# Questions and answers on a designed binder for a quercetin dioxygenase-like cupin family protein

Target, a quercetin dioxygenase-like cupin family protein from Burkholderiaceae (possibly one domain of it): MGYFLGPEKGSVTRADHRTYFGLDDSGSLFARLTNIDGDNQMEAILVRMPPGQKRSEIATRASEQLIHVLSGEITLTLECRDFLLSKGDCAQYKSKVPHAWENSSQGEATILWIGTPKLL

Starting binder, the first template: GFSVIEIDPQLALRLLELARDKLKDKGASEEEIKALARKWFNENIDKLYPDASDSEKELAKKNFAELLKRIRIIDNQ

Predicted complex (target, then binder):
Amino acid sequence: MGYFLGPEKGSVTRADHRTYFGLDDSGSLFARLTNIDGDNQMEAILVRMPPGQKRSEIATRASEQLIHVLSGEITLTLECRDFLLSKGDCAQYKSKVPHAWENSSQGEATILWIGTPKLL
Amino acid sequence: GFSVIEIDPQLALRLLELARDKLKDKGASEEEIKALARKWFNENIDKLYPDASDSEKELAKKNFAELLKRIRIIDNQ
Repeated sequence: MGYFLGPEKGSVTRADHRTYFGLDDSGSLFARLTNIDGDNQMEAILVRMPPGQKRSEIATRASEQLIHVLSGEITLTLECRDFLLSKGDCAQYKSKVPHAWENSSQGEATILWIGTPKLL
Repeated sequence: GFSVIEIDPQLALRLLELARDKLKDKGASEEEIKALARKWFNENIDKLYPDASDSEKELAKKNFAELLKRIRIIDNQ
């Protein structure tokens, strides 16, 4: 078994080739940053939340998540406690733990979401 | 008691992007991409919800189809 010297096909994704998905009347945009083909277990999604947007993350499967605020601010409710997160702040939690996040600010928030294991 | 299975929009996005990639050379419409994502969700229901009852799995399939109606695919090129 030798070293694989280059990355697998699709290991690099480019920002100018992203597809964003919108949810009909919220204005939130979502873009996958990771390739879901193959054996990879880590998934990363870029979430853009307009002011006032709420997101409930009650998982139907056991998983672990990490969020990192790239810009703006959000309020994370985790185990019935509220945390205001701004640019650079990070939270990691098991998906079974009660959690919710919302953007109560006047500007857009951009969040990096990472989860494992992948669903498919 | 009765359990309502809500579908994580992130799951829907994962399946939609995979379906879009699979169909990229075929000029597929948004509706064709959604149809493939829905097919894959239904085919993998046991993996996605291994602890759910049969009735909960059928509700999940219905809820997934309803969620797809709310999603728009936005080409950012």

Everything said here about structure and binding is a computed prediction from a structural model, likely but not verified by any measurement.

## The two ends of the binder chain

Q: D8 sits in the loop before helix 1, where it forms a salt bridge with the target's R55 but also lies near the like-charged E57. N76, in the tail, only grazes the target's D16 and R18. What does the mutant D8K/N76V do?

A: Computed binding goes down, and the template stays as it is. The model finds no dependable placement for this mutant, so there are no new contacts to read. K8 would bring a positive charge towards R55, which may be part of the trouble, but the two changes are not separated.

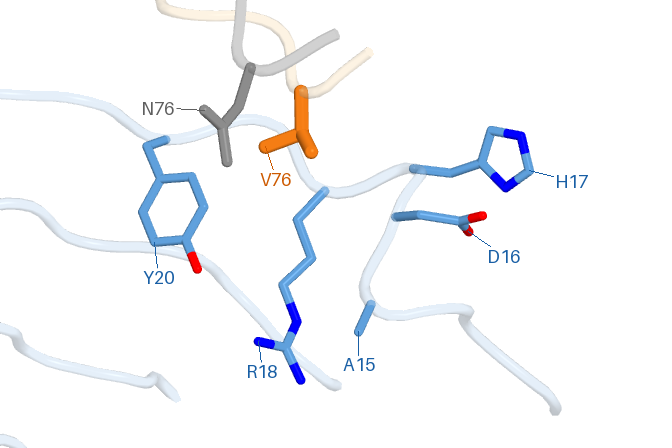
Close-up of N76V near the target's D16 and R18, with the old side chain in gray, the new one in orange and the target's residues in blue. Throughout, dashed lines are the polar contacts of just the one model drawn; the text goes by what most predictions agree on, which may be fewer bonds.

Q: Q10, in the first turn of helix 1, lies against the target's I45, R55 and W113. R70, at the end of helix 3, pairs backbone to backbone with the target's D24. What happens in the mutant Q10N/R70G?

A: It scores below the template, which is kept. Again the predicted pose is too uncertain to show what replaces the old contacts. N10 is shorter than Q10 and may offer less carbon surface to I45 and W113, but G70 could matter just as much.

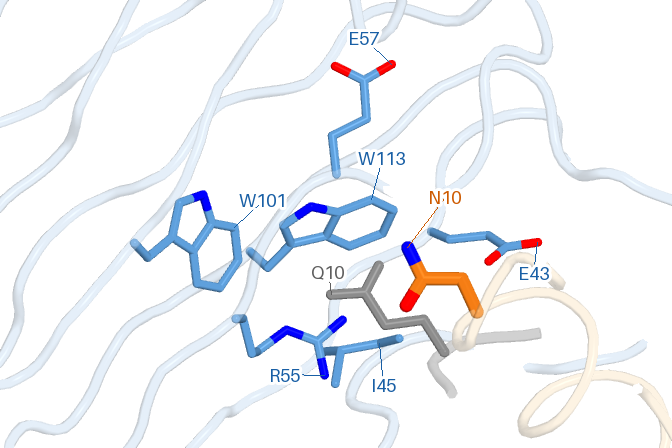
Close-up of Q10N, with the target's I45, R55 and W113 among the residues drawn.

Q: The mutant R70K/I74T keeps a positive charge at position 70, where R70 pairs with D24, and puts a smaller, more polar residue on the binder's strand. I74 pairs with the backbone of the target's Y20 and also rests against it. Does the pair of changes help?

A: No, computed binding goes down and the template is unchanged. No trustworthy pose comes with the result. T74 has less nonpolar surface to set against the aromatic Y20, a possible reason, though K70 cannot be ruled out.

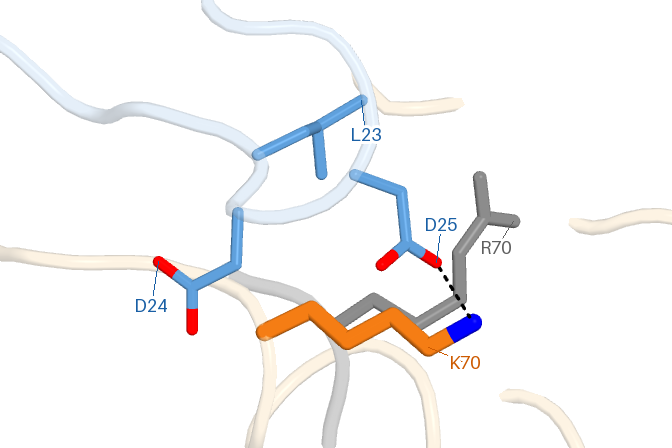
Close-up of R70K beside the target's L23, D24 and D25.

## The far turns of helix 1, and L48 on helix 2

Q: R20 hydrogen-bonds to the target's T19 and packs against it. What if an aromatic residue takes its place, in the mutant R20Y?

A: The mutant scores level with the template, which remains in use. Y20 of the binder keeps both the hydrogen bond and the packing on T19, while the neighboring D21 gains contact with the target's I36. Tyrosine is also large and able to hydrogen-bond, which probably explains why so little changes.

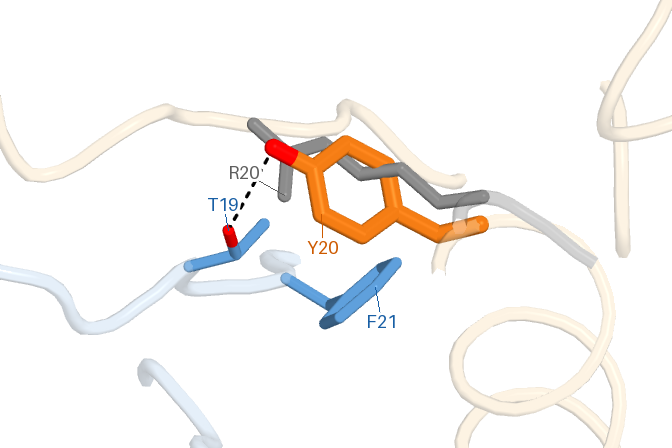
Close-up of R20Y, with the target's T19 and F21.

Q: D21 has no lasting contact with the target. Does one more carbon help, in the mutant D21E?

A: Computed binding barely moves, so the template stands. E21 does reach the target's I36, as its greater length would suggest. Elsewhere, D8 gives up its salt bridge with R55 for packing on L119, L11 gains L120, and R14 leaves E43 and L119 to sit near the like-charged K118. These gains and losses may roughly cancel.

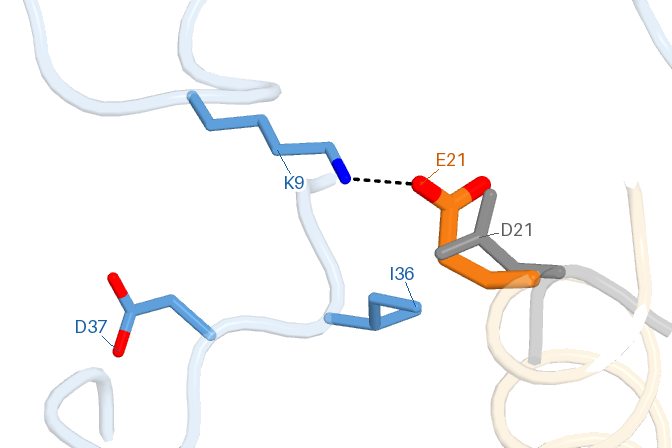
Close-up of D21E near the target's K9, I36 and D37.

Q: L48, on helix 2, packs against the target's L119 and L120. What does the mutant L48I do with the same number of carbons in a different branching?

A: It comes out about even, and the template is retained. I48 makes only light contact with the target's R61 and L119. Q10 also loses R55, and E17 loses its salt bridge with the target's R32. From these losses a drop in computed binding would be expected, so the contacts do not explain the even result.

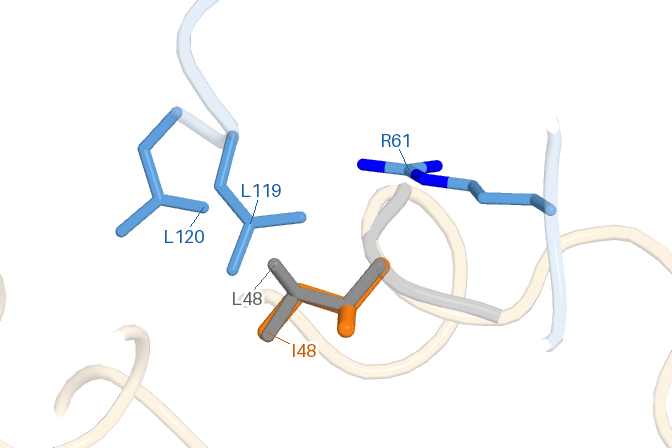
Close-up of L48I, with the target's R61, L119 and L120.

Q: The same swap can be made on helix 1, where L18 packs on the target's I36. How does the mutant L18I fare?

A: There is no real difference in computed binding, and the template carries on. I18 still packs on I36, now joined by D21. D8 loses R55, R14 loses E43 and L48 loses L119. Both side chains are nonpolar and equal in size, which likely lets either one serve here.

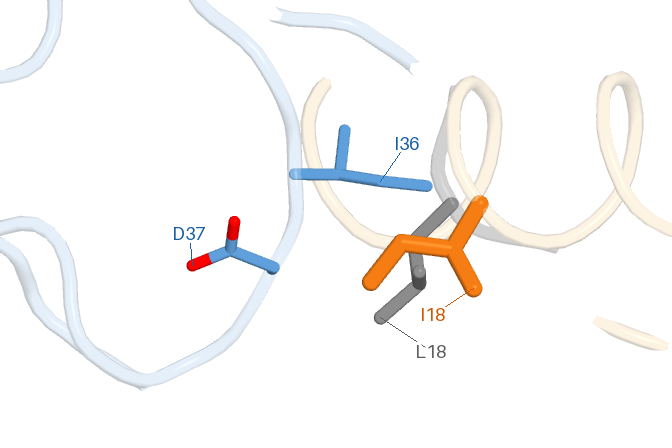
Close-up of L18I beside the target's I36 and D37.

## R70, E17 and L48

Q: R70 pairs with the target's D24 through its backbone. Can a nonpolar side chain stand there, in the mutant R70I, with nothing else altered?

A: Computed binding goes down, so the template is not replaced. The model cannot settle on a pose. The listed contact is a backbone one, which a new side chain need not remove, so contacts alone do not account for the drop. One possibility is that I70 puts a nonpolar group where a positive charge would suit the acidic D24.

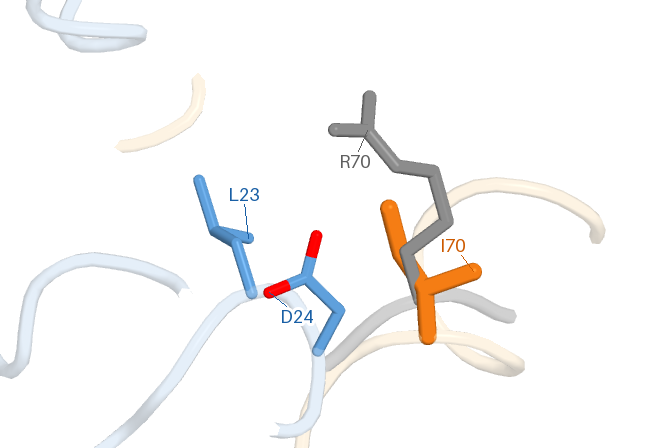
Close-up of R70I beside the target's L23 and D24.

Q: E17, in the middle of helix 1, packs on the target's F21 and R32 and forms a salt bridge with R32. K47, on helix 2, only brushes the target's R61. What follows in the mutant E17R/K47R?

A: This one scores below the template, which stays. No reliable pose is available. R17 would set a positive charge against R32 in place of an attraction, a likely source of the loss. K47R keeps its charge, but its share is untested.

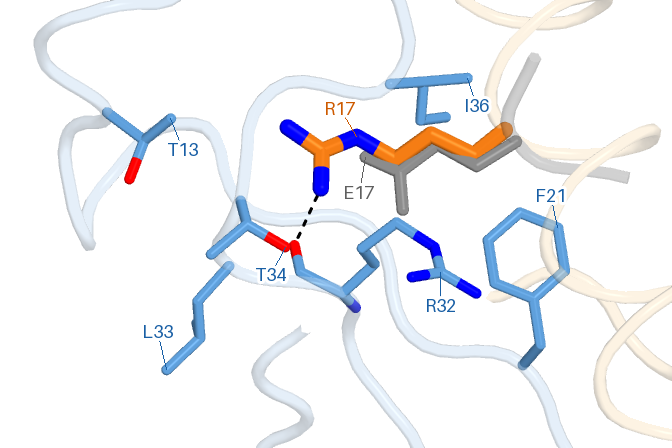
Close-up of E17R, with the target's F21, R32 and I36 among the residues drawn.

Q: L48 packs on the target's L119 and L120. What if it becomes a charged residue, in the mutant L48K?

A: Computed binding holds steady, although the whole pose shifts; the template is kept. K48 now packs on the target's F4. E6 gains a salt bridge with R61, while D8 loses R55 and ends up near the like-charged E43, and Q10 loses R55 and W113. The new contacts may offset the lost ones.

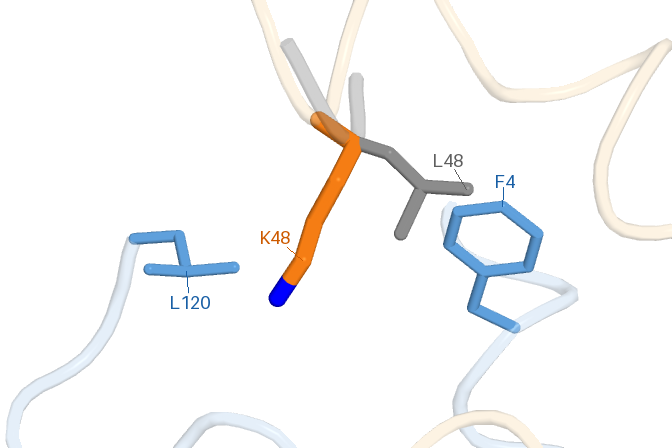
Close-up of L48K with the target's F4 and L120, the old binder laid onto the new pose.

## The loop before helix 1, and helix 1 itself

Q: Neither I7, in the loop, nor D21, late in helix 1, holds a steady contact with the target. What does the mutant I7P/D21L do?

A: It scores above the template and becomes the new one, with both changes carried forward. P7 barely meets the target's A59, and L21 only skims I36 and D37. D8 shifts more: it leaves R55, packs on T60 and hydrogen-bonds through its side chain to the backbone of R61. Proline may stiffen the loop and favor this arrangement, but the gain cannot be assigned to either change.

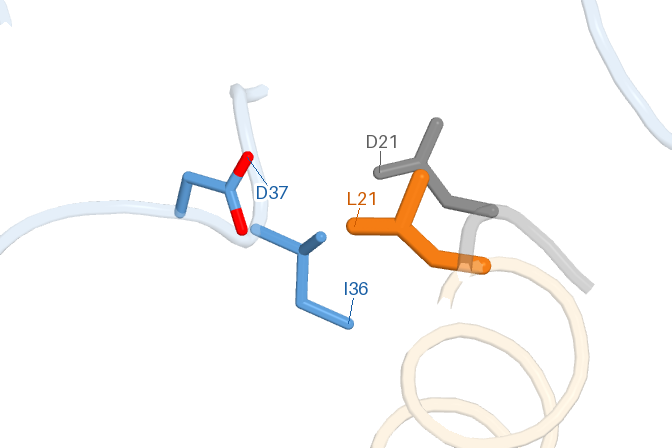
Close-up of D21L near the target's I36 and D37.

Q: P9 opens helix 1 and lightly touches the target's A59. What does the mutant P9I do?

A: Computed binding goes up by a wide margin, and I9 joins the template. I9 packs on the target's I58 and W113, and its backbone pairs with that of A59. Q10 gains T60, K47 gains L120 and L48 gains L119. The larger nonpolar side chain probably suits this greasy patch.

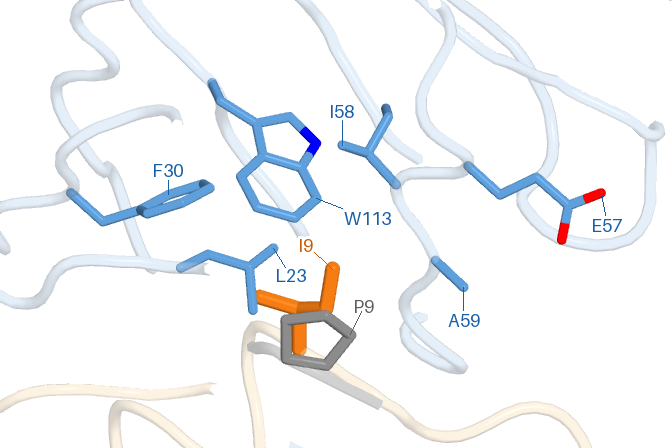
Close-up of P9I, with the target's I58, A59 and W113 among the residues drawn.

Q: L21, now in the template, merely grazes the target's I36. Does a long, positive side chain do more, in the mutant L21R?

A: Not measurably in the model: the two score about the same, and L21 stays. R21 packs on I36 and forms a salt bridge with D37, while L13 gains R32 and I45. If position 21 is largely exposed to water, a salt bridge there may add little.

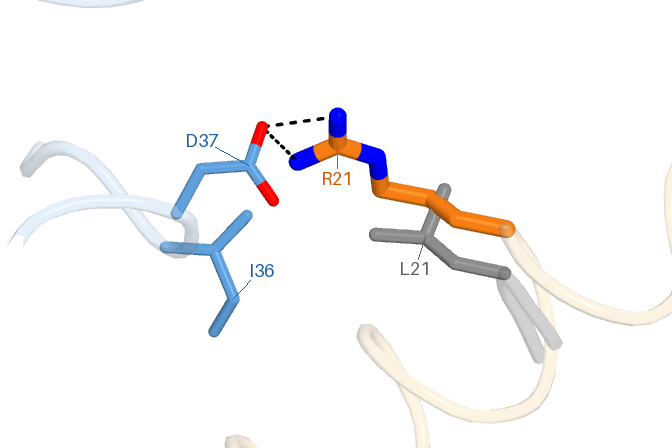
Close-up of L21R with the target's I36 and D37.

Q: Q10 now packs on the target's I45, T60 and W113. What happens when its polar side chain gives way to a compact ring, in the mutant Q10P?

A: The mutant scores above the template and replaces it. P10 packs on E43, I45, I58, T60 and W113. D8 gains L119, and I9 trades W113 for A59, while L13 trades F30 for R32. A nonpolar ring likely suits I45, I58 and the aromatic W113 better than an amide does.

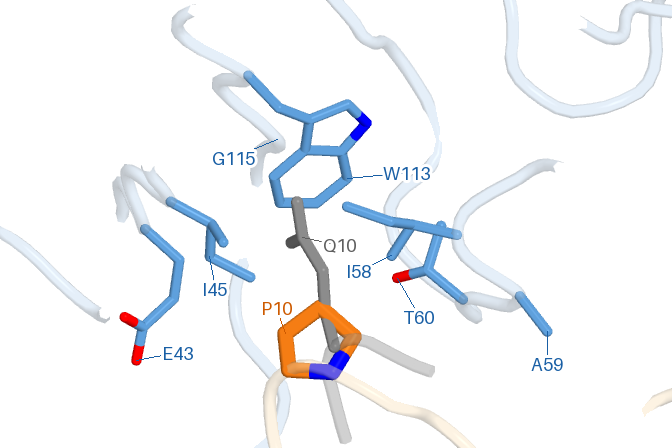
Close-up of Q10P, with the target's I45, I58, T60 and W113 among the residues drawn.

## Helix 1 and helix 2 against the target's loops

Q: R20 still bonds to and packs on the target's T19, and W40, on helix 2, packs on F4. What does the mutant R20H/W40L do?

A: Computed binding goes down, leaving the template in place. H20 scarcely touches T19, and L40 has no steady contact. L18 and K22 also lose the target's L5. Leucine is much smaller than tryptophan and not aromatic, so the lost grip on F4 may matter, but the changes are not tested apart.

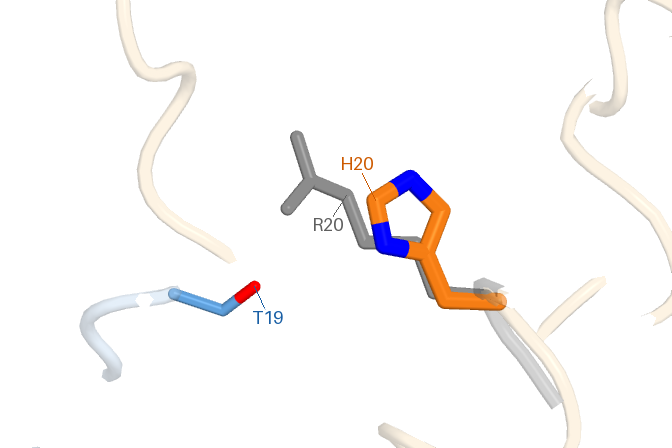
Close-up of R20H beside the target's T19.

Q: R14, in the middle of helix 1, has a salt bridge with the target's E43, side-chain hydrogen bonds to the backbone of I36, G38 and L120, and packing on R32 and I36. It also lies near two like charges, R32 and K118. Is it better made nonpolar, in the mutant R14L?

A: It scores below the template, so R14 remains. L14 still packs on R32 and I36, and D8 gains a salt bridge with R61, but L18 and K22 lose L5 and L48 loses L119. Leucine can form neither the salt bridge nor the hydrogen bonds, the likeliest reason for the drop.

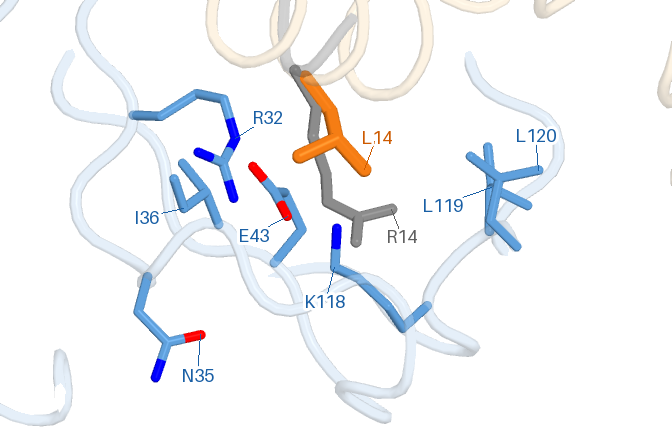
Close-up of R14L, with the target's R32, I36 and E43 among the residues drawn.

Q: What if the charge at position 14 is reversed instead, while K22, which packs on the target's L5, is cut short, in the mutant R14E/K22S?

A: Computed binding goes down sharply, and the template is kept. E14 packs on R32 and gains a salt bridge with K118, but it sits near the like-charged E43 and lacks the old backbone hydrogen bonds. S22 touches nothing steadily, and L18 loses L5. The repulsion from E43 probably hurts, though K22S may add to the loss.

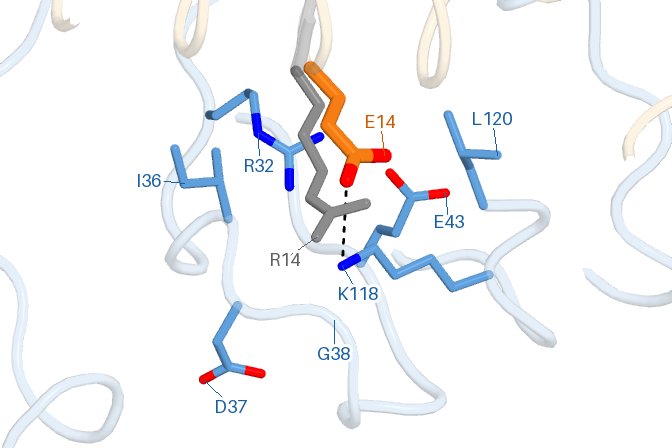
Close-up of R14E, with the target's R32, E43 and K118 among the residues drawn.

The best design overall is therefore the template carrying I7P, D21L, P9I and Q10P, predicted to bind far better than the start: GFSVIEPDIPLALRLLELARLKLKDKGASEEEIKALARKWFNENIDKLYPDASDSEKELAKKNFAELLKRIRIIDNQ

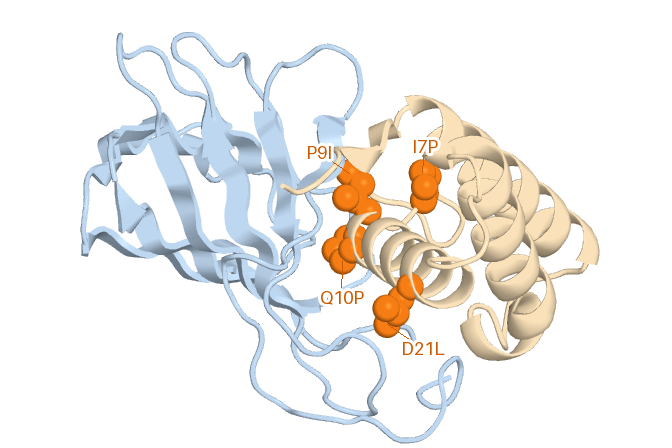
The whole final complex, with the target in pale blue, the binder in pale orange and the side chains that differ from the start as orange spheres.

## What this target wants from a binder

Q: Which positions carry the predicted interface, and what does each need?

A: The predictions favor nonpolar residues where helix 1 begins: I9 against I58 and A59, and P10 against I45, I58 and W113. Just before them, D8 bonds to T60 and the backbone of R61. Further along, position 14 wants arginine, which answers E43 and the nearby backbone; leucine scores lower there, and glutamate, tested with K22S, far lower. E17 pairs with R32, and W40 gives F4 an aromatic partner, though both were changed only in company.

Q: Where is there freedom, and what is best avoided?

A: Positions 18, 20, 21 and 48 each accept at least one substitution at little predicted cost, although most were tried on the earliest template. R70, beside D24, is best left alone: isoleucine lowers the score by itself, and glycine and lysine do so alongside other changes. The model also advises against placing like charges opposite E43 and, less certainly, R32.